Mutations in a minibinder against an Rha family transcriptional regulator

The target was an Rha family transcriptional regulator from Enterobacterales, possibly a single domain of it.

Target sequence: MKHLIKIANGQPVVSSKVVADEFGREHKNLMQNLRSLIDSGHLGELDFKPSSYTDRQNKNQPCYELTERGFLIAMPFIGGDKARDGQVRLVDSFIAYREKAKREAAIQAERDLARVEYRPMTNAIKISKEEPETGIQLQCA

Starting sequence of the 66-residue minibinder: MSRWLRLLRRYLRELREFMGPGEFRRYLKSLYRYLMKRTDDPEEREELRRLFEEAFREVEEEERRQ

Structure prediction before any mutation:
Amino acid sequence: MKHLIKIANGQPVVSSKVVADEFGREHKNLMQNLRSLIDSGHLGELDFKPSSYTDRQNKNQPCYELTERGFLIAMPFIGGDKARDGQVRLVDSFIAYREKAKREAAIQAERDLARVEYRPMTNAIKISKEEPETGIQLQCA
Amino acid sequence: MSRWLRLLRRYLRELREFMGPGEFRRYLKSLYRYLMKRTDDPEEREELRRLFEEAFREVEEEERRQ
């Protein structure tokens, strides 16, 4: 499985270009689907972030970075039989990152209690919001 | 029920957590119409119908409690 999900501003996102490639869809057509969902009000400002990529002609082209919520909202509208495996893989990737982040943050909170008698409420708030790729597991104190 | 439909049911429940009930209802209407137009298999169509009826019922109950 490729690294399909990246972290932006502390949360996992997937590029519409990655989604199109993974689903075997033309990116231009996927962008039309996403714009339709935006125009209908199903995708809000917190569900996507405008971005860009460089095409084969070395020109910048628009794309979107989708949050987990944005991708879940859009996912069923992109489908077709060939796209369904891609849907499963991307959704599982988001879930895996979320579960990993919860586990790592819980371990860090327990370490903070065991080593330094610190106020765990600050860490507990971070645990509920933090990304799985921060590498908290790798920073044992 | 197909693996994809089980995944869809799970993720509709998660989407309800992200949305308010009015927003979720509009989303459900749009998605149901879209999926039924593209689904030919009678068993999948029946499973989709049941899945969306459950989802509509849950959101109606949530709106009444508010």

All structures and changes in binding described here were computed predictions, not laboratory measurements.

The first design carried E14K, in helix 1 of the binder, and was predicted to bind about as tightly as the starting sequence. The mutation reversed a charge, but neither version could be placed reliably on the target, so there were no contacts to compare. The starting sequence remained the baseline.

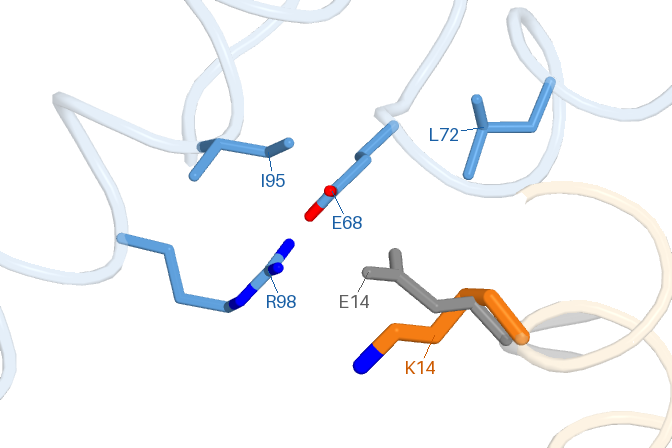
E14K near target E68, L72, I95 and R98, with the old side chain in gray, the new one in orange and target residues in blue. Here and below, any dashes link polar atoms that lie close in one sampled model; a bond that most other predictions lack is treated as absent in the text.

The model suggested that L31V, in helix 2, left affinity about where it was. Valine kept the position hydrophobic while shortening its reach. The binder still had no dependable placement, and the mutation was not kept.

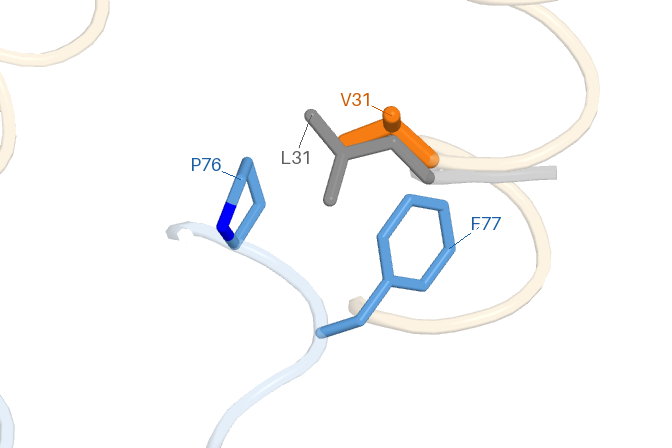
L31V with target P76 and F77.

Carrying E14Q, the modelled complex appeared about as stable as the baseline. Glutamine removed the charge while preserving the shape of glutamate, and this did no more to settle the binder than reversing the charge had. The baseline stood.

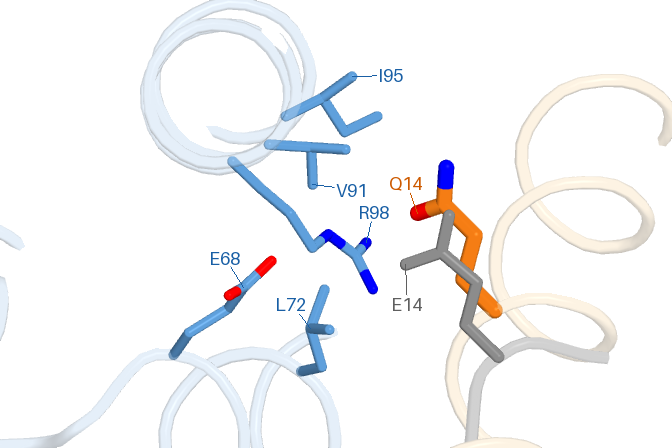
E14Q with target E68, L72, V91, I95 and R98.

The predicted outcome of Y27Q, in helix 2, was a less stable complex. An aromatic ring gave way to a flexible polar amide, but with the binding mode uncertain on both sides, no particular contact could be blamed. Tyrosine stayed.

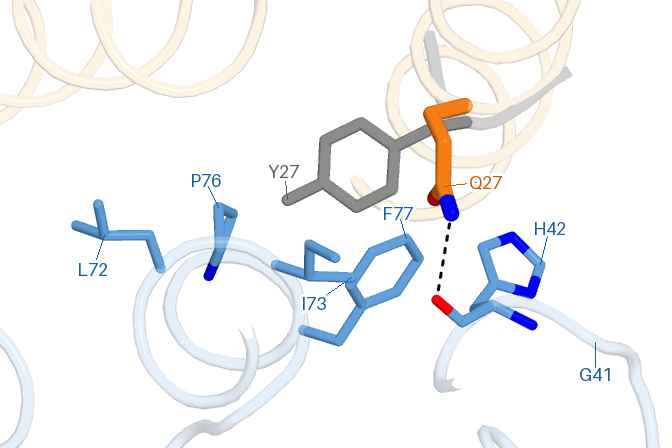
Y27Q with target H42, I73, P76 and F77.

S30I, further along helix 2, probably left the binder holding the target less tightly, according to the prediction. It exchanged a small hydroxyl-bearing side chain for a bulkier, branched hydrocarbon. Again there was no trustworthy interface to explain the loss, and serine was retained.

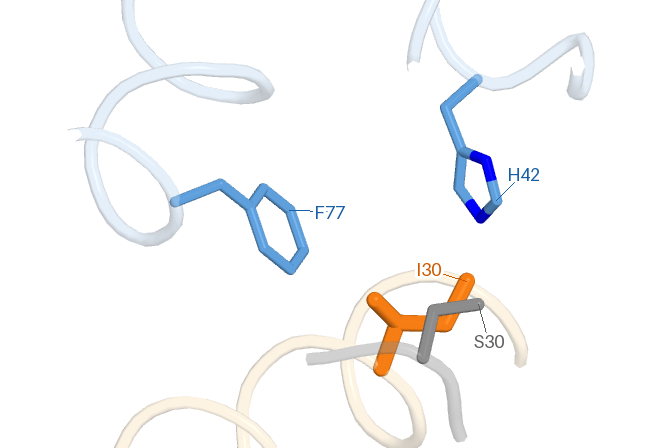
S30I with target H42 and F77.

For R10K, in helix 1, the model suggested essentially unchanged affinity. This conservative swap preserved a long, positively charged side chain, and the binder's position remained unresolved. It was not adopted.

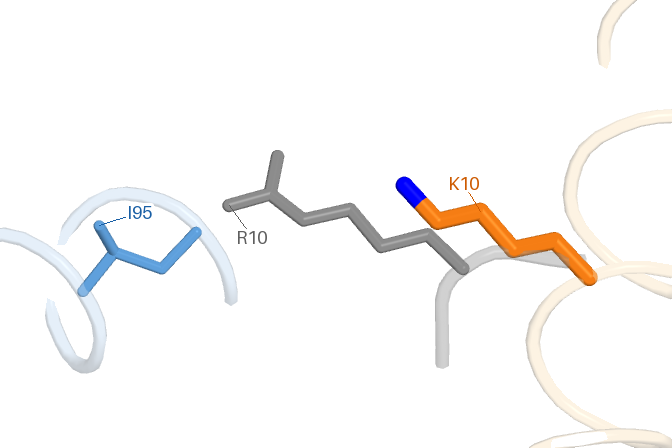
R10K with target I95.

With E14Y, the computed complex looked about as stable as the baseline. A positive charge, a neutral amide and now an aromatic ring had all replaced this glutamate without yielding a clear binding mode, so the starting sequence was still the baseline.

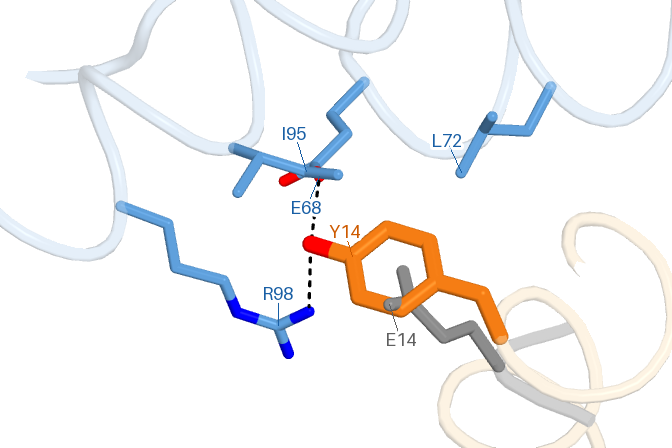
E14Y with target E68, L72, I95 and R98.

The predicted effect of Y34H, in helix 2, was to stabilize the complex. With tyrosine the binder had lacked a definite position; now it had one, with H34 resting against target F77 and hydrogen bonding to that residue's backbone. The compact imidazole carries its hydrogen-bonding atoms within the ring, which plausibly let it pack and reach the main chain at once. This design became the baseline.

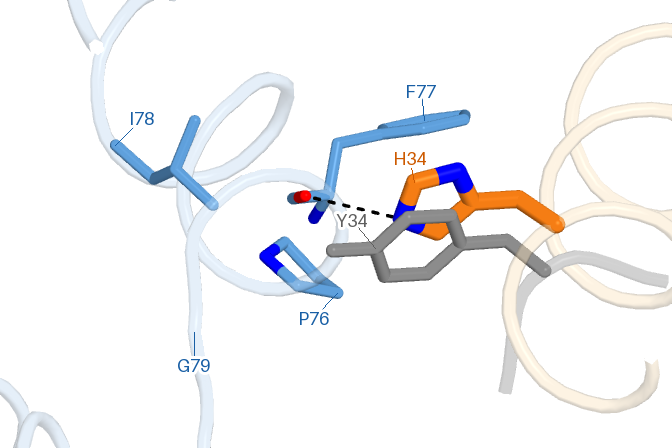
Y34H with target P76, F77, I78 and G79.

On that background, Y27F was expected to leave the binder bound less tightly. Binder Y27 had lain against target H42, I73 and F77 and made a hydrogen bond to the I73 backbone; with phenylalanine, the placement became uncertain again. Only the hydroxyl had been removed, but without a reliable structure the loss could not be pinned on that bond. The mutation was dropped.

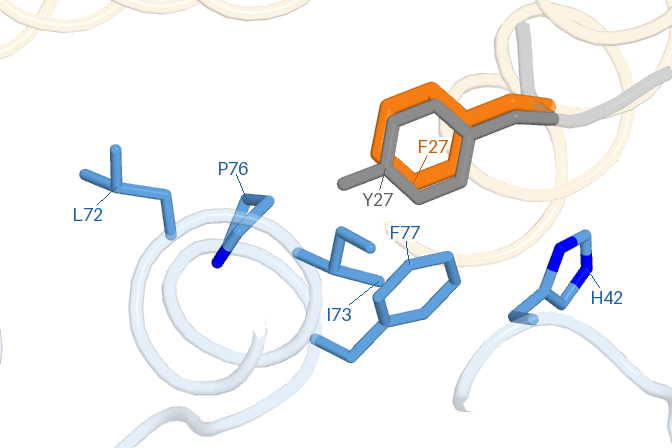
Y27F with target H42, I73, P76 and F77.

The model suggested that Y11F, in helix 1, left affinity much as before. The tyrosine had touched target L72 and V91, whereas phenylalanine met L72, M75 and P76, and elsewhere binder Y27 lost contact with target H42. The ring seemed to trade one set of hydrophobic neighbours for another at no net gain, and the baseline did not change.

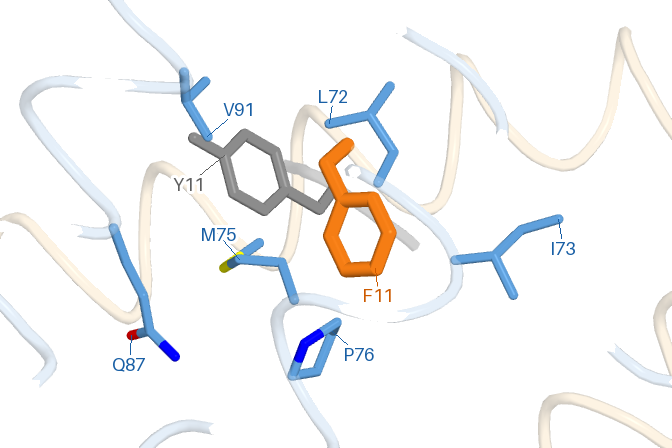
Y11F with target L72, M75, P76 and V91.

Carrying Y11I, the predicted complex appeared far more stable than the baseline. Isoleucine kept the contact with target L72 and exchanged V91 for M75. Phenylalanine had also reached M75 and shed the hydroxyl, without benefit, so shape was the likelier explanation: a compact, branched side chain may have nested against the target's leucine and methionine better than either flat ring. Y11I joined Y34H in the baseline.

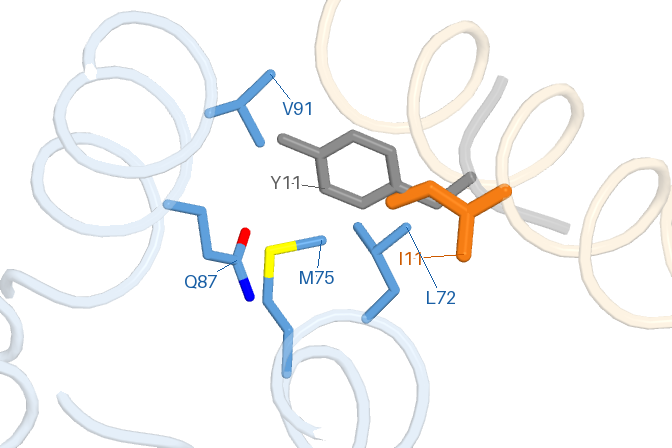
Y11I with target L72, M75, Q87 and V91.

L31K was predicted to leave the binder gripping the target far less tightly. The leucine had sat against target P76 and F77, and with lysine the binder no longer had a well-defined position. Proline and phenylalanine side chains offer little to compensate a buried charge, which was probably the difficulty. Valine, tried before any binding mode had emerged, had at least been nonpolar. Leucine was kept.

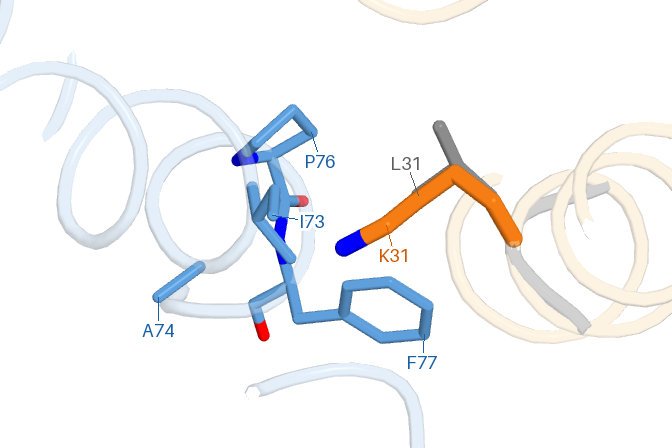
L31K overlaid on the earlier design's pose, with target I73, A74, P76 and F77.

For L15R, in helix 1, the model suggested much lower affinity. Binder L15 had packed against target L72 and I73, while the arginine variant could not be placed with confidence. A long, charged side chain was presumably a poor match for this aliphatic surface in both size and polarity, and the baseline was unchanged.

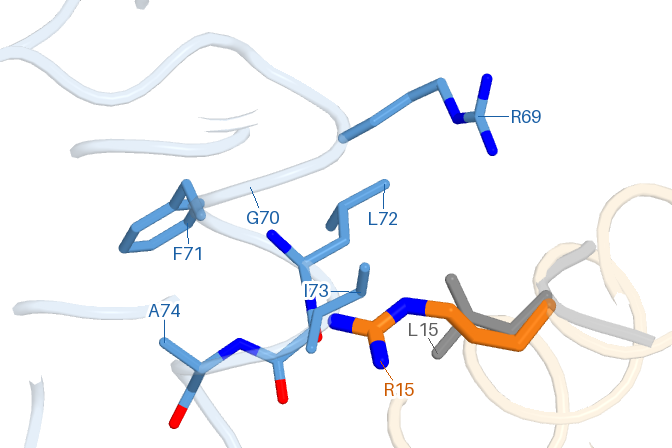
L15R overlaid on the earlier design's pose, with target R69, L72 and I73.

With L15W, the modelled complex appeared far less stable than the baseline. Tryptophan still touched target L72 and I73 and added P76, and binder E44 gained a salt bridge to target R84, so the contacts alone did not explain the drop. Taken with L15R, the result suggested that the site suited something of leucine's size as well as its hydrophobicity. Leucine stayed.

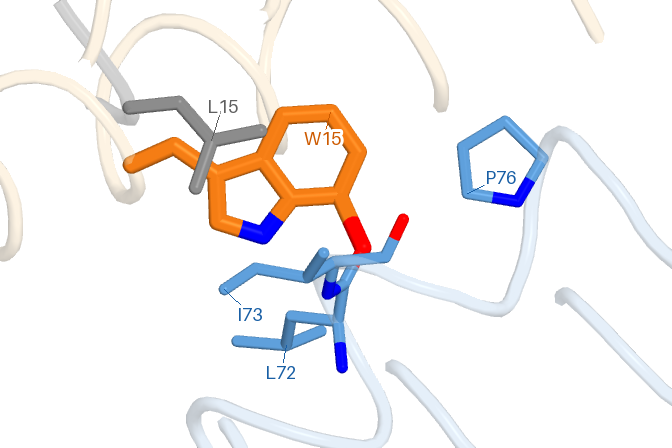
L15W with target L72, I73 and P76.

The next design combined W4H and I11Y, both in helix 1, and its predicted outcome was a strongly destabilized complex. Binder W4 had leaned on target R84 and hydrogen bonded to Q87, whereas histidine only grazed them. Tyrosine at position 11 kept target M75 but lost L72, and the binder shifted on the target. Undoing the favorable Y11I mutation likely contributed, but W4H was never tried alone and its share was unknown. Neither was kept.

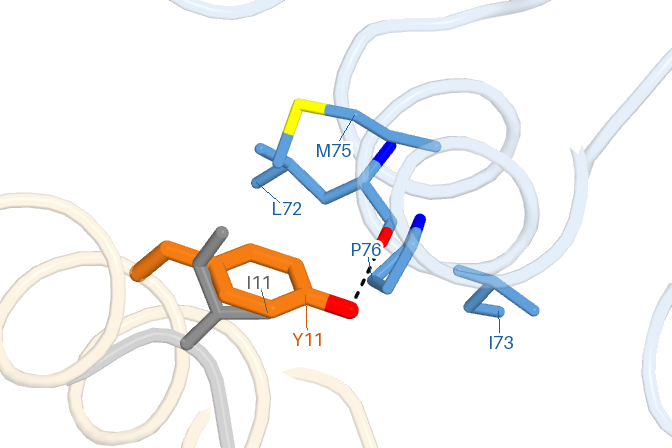
I11Y with target L72, I73, M75 and P76.

R26S, in helix 2, probably left binding about as tight as before, by the prediction. The arginine had only brushed target G41 and H42, and serine just skimmed H42, as might be expected at the rim of an interface. The salt bridge from binder E44 to target R84 appeared again, with no evident benefit. The baseline kept arginine.

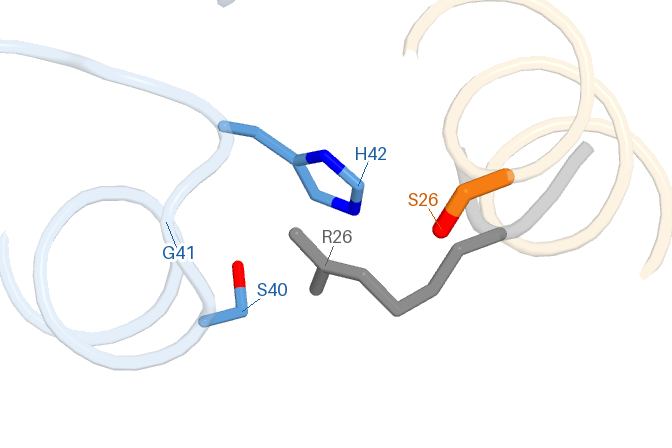
R26S with target S40, G41 and H42.

The model suggested that Y27L left affinity about where it was. Leucine maintained the packing against target H42 and F77 but gave up both the packing and the backbone hydrogen bond at I73, while binder M19 gained a contact with target R69. The hydrogen bond was thus dispensable here. Glutamine and phenylalanine had been tried before Y11I, so a better-anchored helix 1 may have made this position more forgiving, or leucine may simply have fitted differently. Tyrosine remained in the baseline.

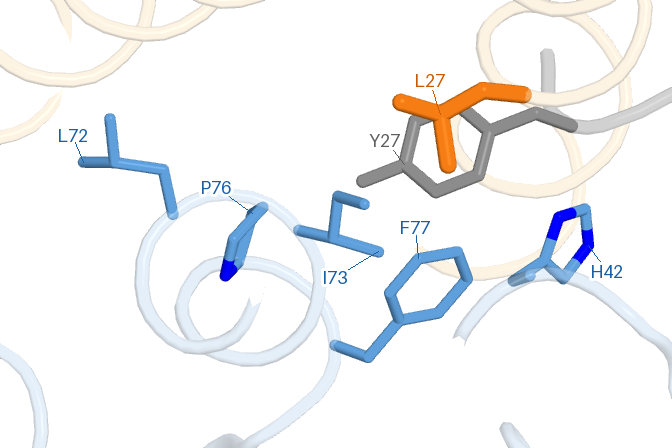
Y27L with target H42, I73, P76 and F77.

Carrying R3E and W4D together, at the start of helix 1, the computed complex appeared more stable than the baseline. Binder R3 had made no consistent contact, whereas E3 lay against target R84. At position 4, aspartate replaced tryptophan's packing on R84 and hydrogen bond to target Q87 with a salt bridge to R84, and binder I11 also reached target P76. Making this end of the helix acidic plausibly complemented the target's arginine, though neither mutation could be credited separately. Both were kept.

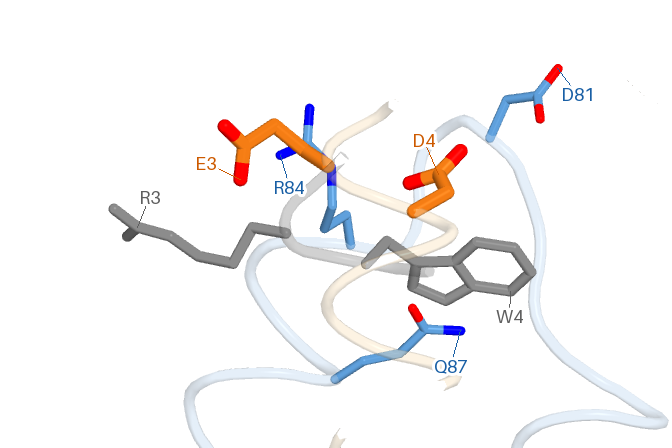
R3E and W4D with target D81, R84 and Q87.

That design, containing R3E, W4D, Y11I and Y34H, was the best overall. It was predicted to bind far better than the starting sequence, through a confidently modelled interface.

Final sequence: MSEDLRLLRRILRELREFMGPGEFRRYLKSLYRHLMKRTDDPEEREELRRLFEEAFREVEEEERRQ

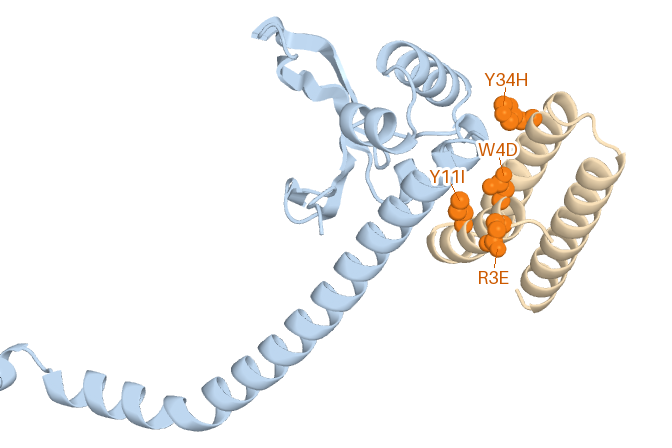
The whole final complex, with the target in pale blue, the binder in pale orange and the side chains that differ from the start as orange spheres.

What the predictions favored was close-fitting, nonpolar coverage of target L72, I73, M75, P76 and F77. Binder helix 1 supplied L7, L8, I11, L15 and F18, followed by M19 in the loop, and helix 2 supplied Y27 and L31. Medium-sized aliphatic side chains did best at the centre, with isoleucine at binder position 11 and leucine at 15, while position 31 needed to stay nonpolar. Position 27 accepted tyrosine or, with I11 present, leucine.

Around that core, the predictions favored polar residues matched to their neighbours: histidine at binder position 34 for the backbone of target F77, and an acidic pair at positions 3 and 4 for target R84. The final model also showed salt bridges from binder R10, E14 and E23 to target D92, R98 and R69, respectively, and a hydrogen bond from binder S30 to target H42. Their worth was less certain, since E23 was never mutated, the others were varied only before a binding mode emerged, and E14 also sat near the like charge of target E68.

The clearest things to avoid, by these predictions, were a positive charge at binder position 15 or 31, an aromatic ring at 11 and tryptophan at 15. Glutamine or phenylalanine at 27 and isoleucine at 30 were also unfavorable in the early backgrounds where they were tried. On this surface, a side chain of suitable shape and polarity appeared to count for more than a larger one that touched additional residues.